# Nanobody design against a bacterial RapZ C-terminal domain-containing protein

The target is a RapZ C-terminal domain-containing protein from bacteria.

Target sequence: MDSQSAASKENVRILLFSFGFKHGVPVDANLLFDVRFLPNPYWQEDLRPKSGLQEEVSSYVVGSDQGRDFLELLEPLLLLVAAGMVRNKRDLRIGIGCTGGRHRSVAVVEALTHKLSVGSDFQVRASHRDIDKDAS

Starting nanobody, numbered sequentially along the chain: EVQLVESGGGLVQPGGSLRLSCTTSTSSFSDYAMGWYRQAPGKQRELVASIDRSHLTVYADSMKGRFTISRDNARNTVFLEMNNLTTEDTAVYYCNALRYPGAEVGENYWGQGTQVTVSS

A model of the two together, with the target as the first chain:
């Protein structure tokens, strides 16, 4: 809660969304991150039917060494870019993609949304484009 | 309207421990990120710890290793375990509930606060 910069930062929204590459690459993102390099819950039988909204999947993905390191580097990068968008009065649209858009990309979006919401005065919104497309 | 009720504050000696609790009135508690903030006299409110709906935690740097946030979704309660307290931890501690459903601006609710005083 930084009151000295609140007025200019409060007008910019950070729009985070998850997607699956197999369901089409989004065309209107300012930033896109392919997170298929992170541990893949699909090969864990007990995690496969779940989604990145659930603790077990999130822990497997963003709680891994690679996931933690990625988020620690990504958060300050996104804040830097968002501060630049304030000058241009534009929203920052960030797409996070994995193969199906159900596990890894969802877990990353949830974690980033939380971190950015508590760590800044930016308005942060999240959506999960493809989370229900392969739910069986 | 979500109501947040904090408890567990009080007077404690330096080096002591306290456990804060915050109980919510909402049936959708599991959809909220829950957090603890504090405000000392003459200072701005600052984050202490936060836990999201997938149990990922964020701590302010000065609290790492001493404070632990957890949640019990069955009891609609978030906890803050505070260890090795010093006089610099004296503040009013506020519970926070934050929900960000889809593309809409999230819901943000605050409790009335509970006083923690660390004094010899």
């Amino acid at each position: 809660m930084d009151s000295q910069s609140a007025a200019s930062k409060e007008n910019v929204r950070i729009l985070l969304f998850s997607f699956g590459f197999k369901h089409g690459v989004p065309v209107d993102a300012n930033l896109l991150f392919d997170v298929r390099f992170l541990p893949n819950p699909y090969w864990q039988e007990d995690l496969r039917p779940k989604s990145g909204l659930q603790e077990e999947v999130s822990s497997y993905v963003v709680g891994s060494d690679q996931g933690r390191d990625f988020l620690e580097l990504l958060e300050p990068l996104l804040l830097l870019v968002a501060a630049g968008m304030v000058r241009n009065k534009r929203d920052l649209r960030i797409g996070i993609g994995c193969t199906g858009g159900r596990h890894r990309s969802v877990a990353v979006v949830e974690a980033l949304t939380h971190k950015l919401s508590v760590g800044s005065d930016f308005q942060v919104r999240a959506s999960h484009r493809d989370i229900d497309k392969d739910a069986s | 309207e979500v109501q947040l009720v904090e408890s567990g504050g009080g007077l404690v000696q330096p080096g002591g421990s306290l456990r804060l609790s915050c109980t919510t009135s909402t049936s959708s508690f599991s959809d909220y990120a829950m957090g603890w903030y504090r405000q000392a006299p003459g200072k701005q409110r600052e984050l202490v710890a936060s836990i999201d709906r997938s149990h990922l935690t964020v701590y302010a740097d000065s609290m790492k290793g001493r404070f632990t946030i957890s949640r019990d979704n069955a009891r609609n309660t978030v906890f803050l375990e505070m260890n090795n307290l010093t006089t610099e931890d004296t503040a009013v501690y506020y519970c926070n509930a934050l929900r960000y459903p889809g593309a809409e601006v999230g819901e943000n609710y605050w409790g009335q606060g509970t006083q923690v005083t660390v004094s010899s």

All structures and effects described here are computed predictions, and none has been confirmed by experiment.

1. In the binder's CDR2, aspartate 52, which rests against the target's His114, is changed to serine. The replacement is predicted to be beneficial and is kept. Ser52 still meets His114, while binder Tyr100 gains a hydrogen bond to that histidine and a contact with target Ser117. A smaller, uncharged side chain may let neighboring residues settle against this helix.

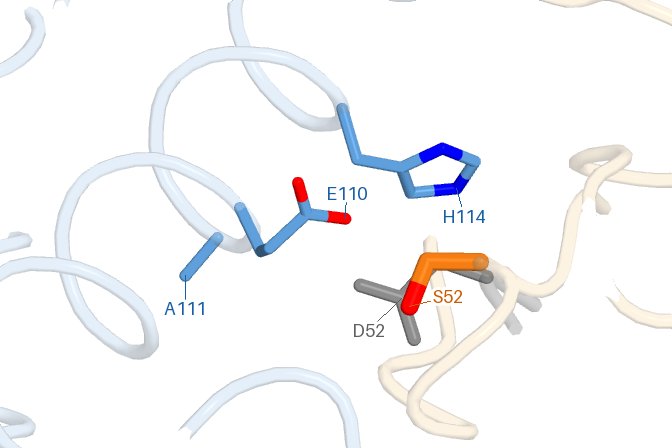
Aspartate 52 (gray) to serine (orange), with target Glu110, Ala111 and His114 in blue. Each close-up shows one of several predicted models, with close polar atoms joined by dashes; a bond that most other predictions lack is treated as absent in the text.

2. This step changes leucine 56 to phenylalanine in CDR2 and tyrosine 100 to leucine in CDR3. Leu56 touches target Ala111 and Lys115; Tyr100 lies against Thr113, His114 and Ser117. The pair is predicted to be beneficial and carries forward. Phe56 additionally reaches target Val62 and Leu71, whereas Leu100 loses the hydrogen bond and only grazes the surface. Added hydrophobic contact may outweigh that loss, though neither replacement is tested alone.

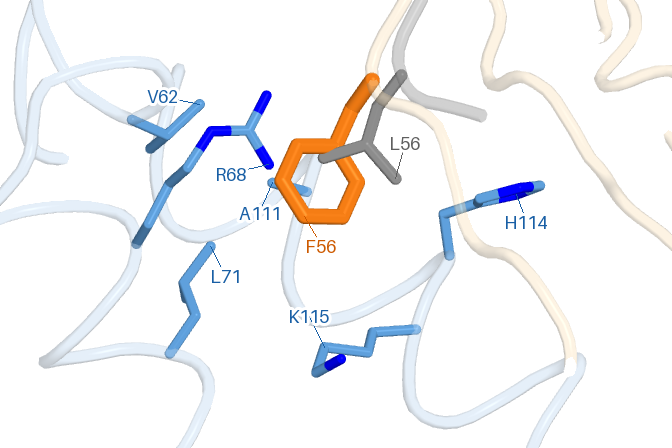
Leucine 56 to phenylalanine, with target Val62, Leu71, Ala111 and Lys115.

3. Next come serine 52 to tyrosine and, in CDR3, proline 101 to arginine. Ser52 contacts target His114, and Pro101 brushes Ala126. Predicted to be beneficial, both replacements are retained. Tyr52 lies against His114, and Arg101 forms a salt bridge with target Glu110. The binder shifts: its His55 gains a hydrogen bond to target Ser58, while its Phe56 leaves Leu71 and Lys115. The aromatic ring, the charge pair or both could be responsible.

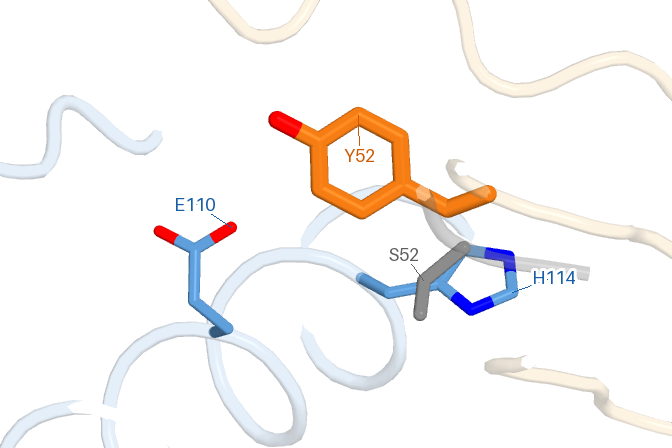
Serine 52 to tyrosine, with target Glu110 and His114.

4. Arginine 53 to isoleucine in CDR2 is paired with glycine 106 to tyrosine in CDR3. Arg53 has a salt bridge to target Glu110, while Gly106 scarcely reaches Gln123. The step is predicted to be strongly deleterious and is dropped. No reliable binding arrangement emerges, so contacts cannot show which replacement matters.

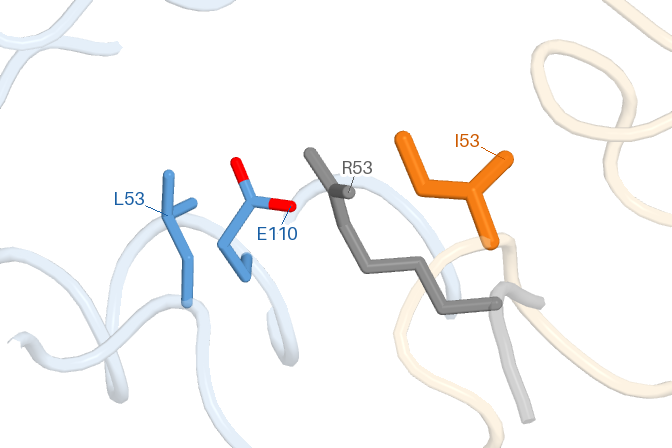
Arginine 53 to isoleucine, overlaid on the earlier pose, with target Leu53 and Glu110.

5. Two CDR2 residues change, phenylalanine 56 to leucine and valine 58 to isoleucine. Phe56 touches target Ser58, Glu110, Ala111 and His114, and Val58 touches His114 and Lys115. This combination is predicted to be beneficial and becomes the best design so far. Leu56 keeps Glu110, Ala111 and a backbone hydrogen bond to His114, while Ile58 extends to target Val118. Its extra carbon may improve hydrophobic packing, but the return to leucine could also contribute.

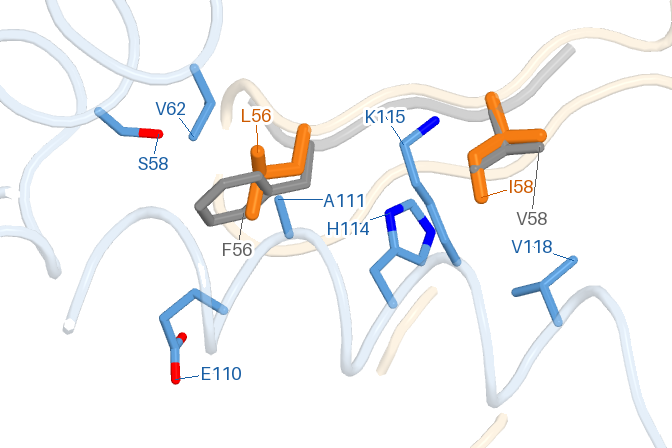
Phenylalanine 56 to leucine and valine 58 to isoleucine, with target Glu110, Ala111, His114, Lys115 and Val118.

6. Tyrosine 52 to glycine is combined with isoleucine 58 to valine. Both old residues contact target His114, and Ile58 also meets Lys115 and Val118. The result is predicted to be strongly deleterious, and neither is kept. The smaller residues only skim the helix, and binder Arg53 and His55 lose their bonds to target Glu110 and Ser58. Removing this much bulk probably loosens CDR2 as a whole.

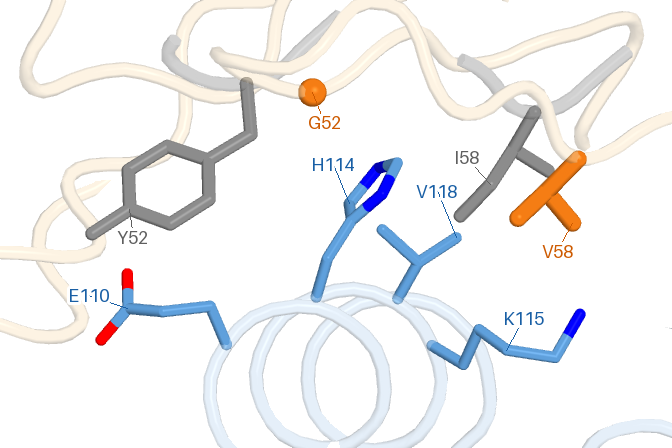
Tyrosine 52 to glycine and isoleucine 58 to valine, with target Glu110, His114, Lys115 and Val118.

7. The replacements are isoleucine 51 to glutamine and arginine 53 to lysine, both in CDR2. Ile51 grazes target His114, and Arg53 pairs with Glu110. The step is predicted to be roughly neutral, so the best design so far stands. Gln51 remains peripheral. Lys53 trades the salt bridge for a hydrogen bond to the backbone of target Leu53 and contacts with Glu55 and Ser58, while binder Tyr52 hydrogen-bonds to Glu110. Gains and losses appear to balance.

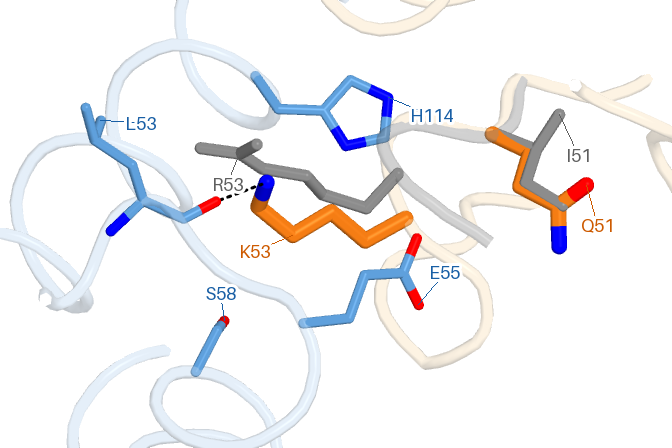
Arginine 53 to lysine and isoleucine 51 to glutamine in the new pose, with target Leu53, Glu55, Ser58 and His114.

8. Isoleucine 51 to leucine accompanies leucine 98 to isoleucine in CDR3. Ile51 lightly touches target His114, and Leu98 rests on Ser117. Together they are predicted to be deleterious and are set aside. Leu51 has no stable contact, Ile98 leaves Ser117, and the binder moves, losing its Arg53 salt bridge. Since these side chains are isomers, shape probably matters at one or both positions.

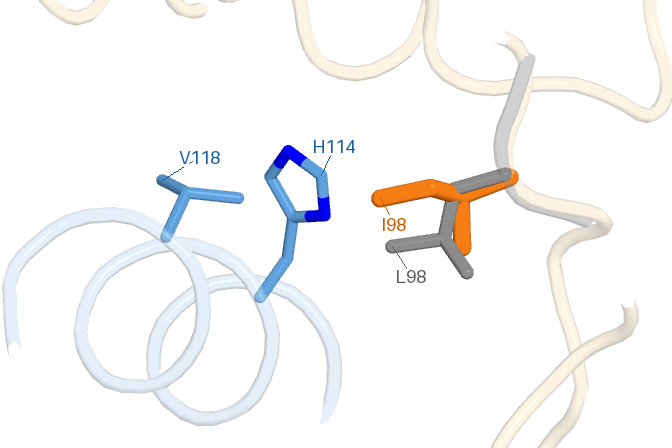
Leucine 98 to isoleucine in the new pose, with target His114 and Val118.

9. This step changes tyrosine 52 to valine and, in CDR3, alanine 103 to serine. Tyr52 sits against target His114, and Ala103 just reaches Arg125. The pair is predicted to be strongly deleterious and is discarded. Val52 still touches His114 and Ser103 makes no lasting contact, while binder Leu100 loses His114 and Ser50 loses target Val118. Valine may be a poor substitute for a broad ring, although its effect is not isolated.

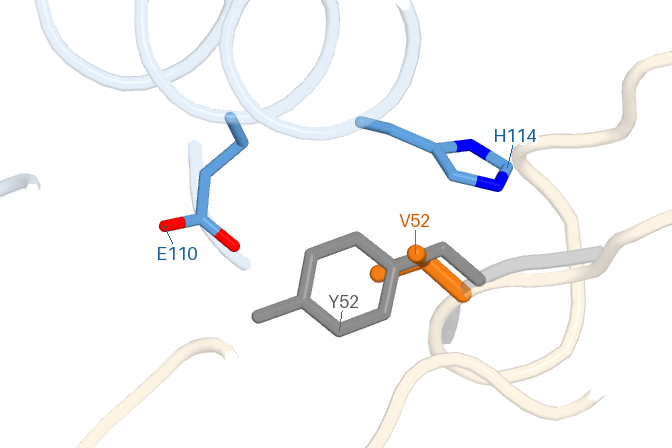
Tyrosine 52 to valine, with target Glu110 and His114.

10. Arginine 53, the salt-bridge partner of target Glu110, is changed to tyrosine. Predicted to be about neutral, the replacement is not adopted. Like lysine, Tyr53 hydrogen-bonds to the backbone of target Leu53 and touches Glu55 and Ser58, while binder Tyr52 bonds to Glu110. The salt bridge thus seems dispensable when other contacts compensate.

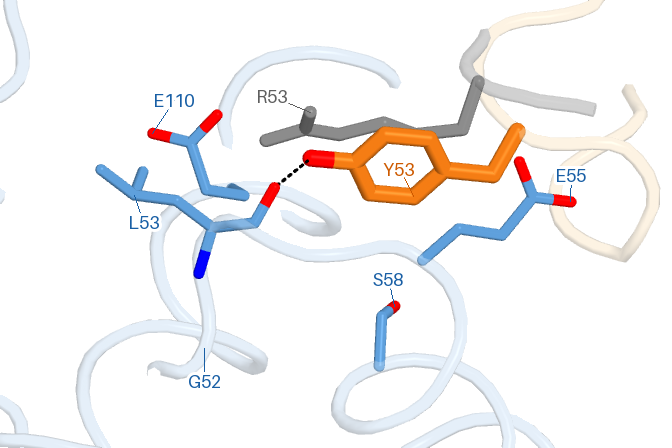
Arginine 53 to tyrosine in the new pose, with target Leu53, Glu55, Ser58 and Glu110.

11. Within CDR2, serine 50 to glutamate is joined by serine 54 to alanine. Ser50 hydrogen-bonds to target His114 and touches Val118; Ser54 hydrogen-bonds to target Glu55. The effect is predicted to be strongly deleterious, and both serines stay. The variant cannot be placed with confidence. Loss of either hydroxyl, or a larger charged group beside Val118, might explain this.

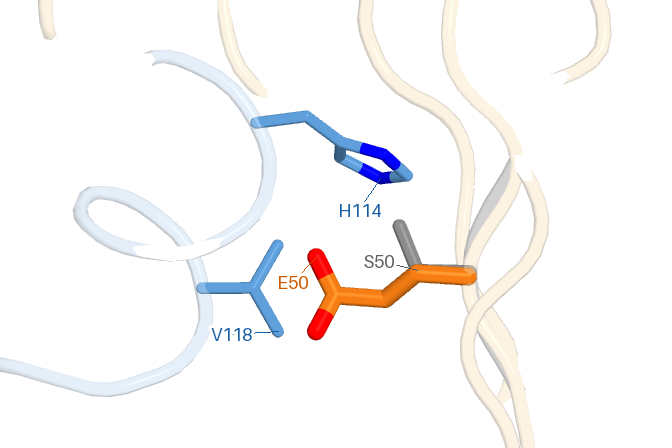
Serine 50 to glutamate, overlaid on the earlier pose, with target His114 and Val118.

12. Alanine 33 to proline in CDR1 comes with serine 54 to asparagine. Ala33 brushes target His114, and Ser54 bonds to target Glu55. This pair is predicted to be strongly deleterious and is not kept. Its position on the target is uncertain. Proline could distort the backbone, or asparagine could be too large for the serine's site.

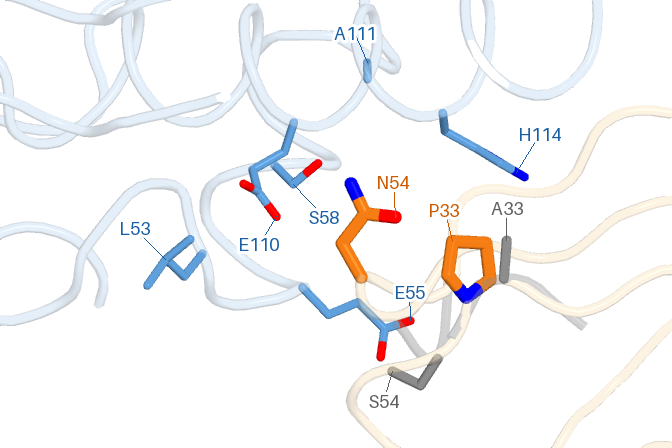
Serine 54 to asparagine and alanine 33 to proline, overlaid on the earlier pose, with target Glu55, Ser58 and His114.

13. Arginine 53 to isoleucine is combined with histidine 55 to lysine in CDR2. Arg53 pairs with target Glu110; His55 lies against target Glu55 and Ser58, hydrogen-bonding to the latter. The step is predicted to be strongly deleterious and is dropped, with no dependable complex to inspect. Isoleucine at 53 is shared with step 4, which casts suspicion on it without isolating it.

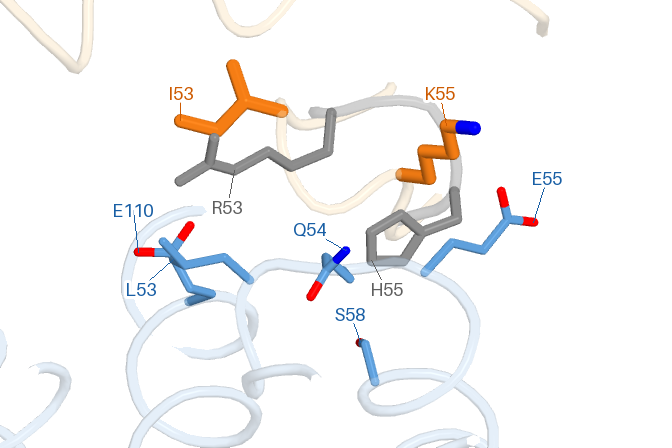
Histidine 55 to lysine and arginine 53 to isoleucine, overlaid on the earlier pose, with target Leu53, Glu55, Ser58 and Glu110.

14. The replacements are histidine 55 to glycine and isoleucine 58 to methionine. His55 engages target Glu55 and Ser58, and Ile58 spans His114, Lys115 and Val118. They are predicted to be strongly deleterious together, and neither carries forward. No convincing placement results. Glycine removes the hydrogen-bonding ring, and flexible methionine may fit the helix less well.

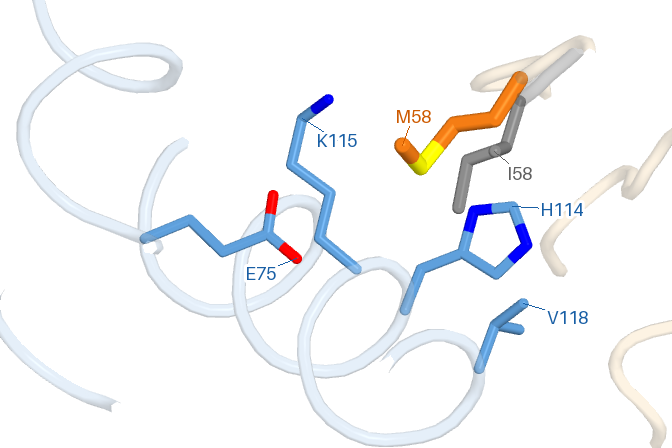
Isoleucine 58 to methionine, overlaid on the earlier pose, with target Glu75, His114, Lys115 and Val118.

15. Leucine 98, which rests on target Ser117, is changed to alanine. This single replacement is predicted to be deleterious, so leucine stays. Ala98 makes no consistent contact, and a new hydrogen bond from binder Tyr52 to target Glu110 does not make up the difference. The position apparently needs leucine's reach.

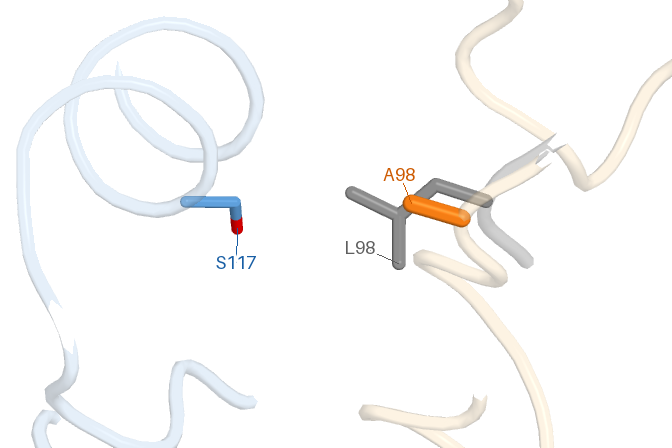
Leucine 98 to alanine, with target Ser117.

16. Serine 50 to isoleucine is paired with leucine 98 to asparagine. Ser50 contacts target His114 and Val118, and Leu98 contacts Ser117. The combination is predicted to be strongly deleterious and is set aside. The binder has no well-defined placement, perhaps because one replacement removes a hydrogen bond and the other makes a hydrophobic side chain polar.

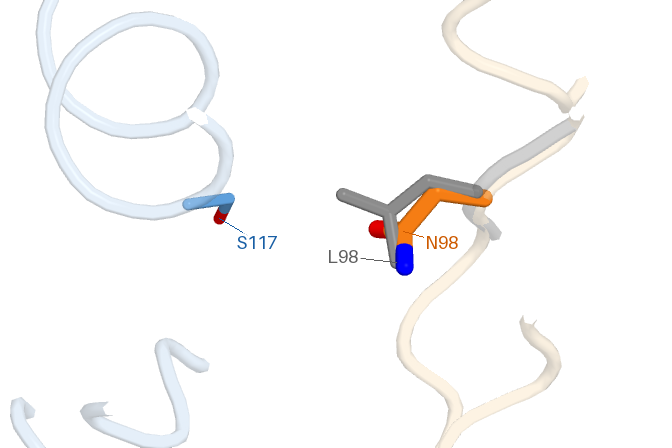
Leucine 98 to asparagine, overlaid on the earlier pose, with target Ser117.

The best design overall comes from step 5. It differs from the start by aspartate 52 to tyrosine, valine 58 to isoleucine, tyrosine 100 to leucine and proline 101 to arginine. Together these are predicted to be strongly beneficial, and the interface is modelled with confidence.

Final sequence: EVQLVESGGGLVQPGGSLRLSCTTSTSSFSDYAMGWYRQAPGKQRELVASIYRSHLTIYADSMKGRFTISRDNARNTVFLEMNNLTTEDTAVYYCNALRLRGAEVGENYWGQGTQVTVSS

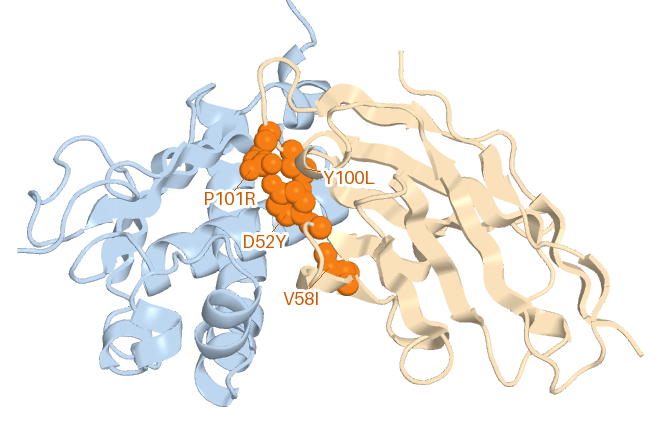
The final complex, with the target pale blue, the binder pale orange and side chains that differ from the start as orange spheres.

The predictions favor a binder whose CDR2 covers the target helix from Glu110 to Val118, centered on His114. On the binder, that means a small hydrogen-bonding serine at 50, an aromatic tyrosine at 52, and hydrophobic leucine and isoleucine at 56 and 58, with framework Leu47 against target Val118. Binder Ser54 and His55 add hydrogen bonds to target Glu55 and Ser58. Position 53 accepts arginine, lysine or tyrosine, all long side chains with polar ends. In CDR3, leucine is favored at 98 against target Ser117, while Leu100 covers target Thr113 and His114 and Val105 meets target Arg125.

The predictions disfavor shortening binder Leu98. On the weaker evidence of paired replacements, they also argue against glycine or valine at 52, isoleucine at 53, larger side chains at 50, methionine at 58, and giving up Ser54 or His55.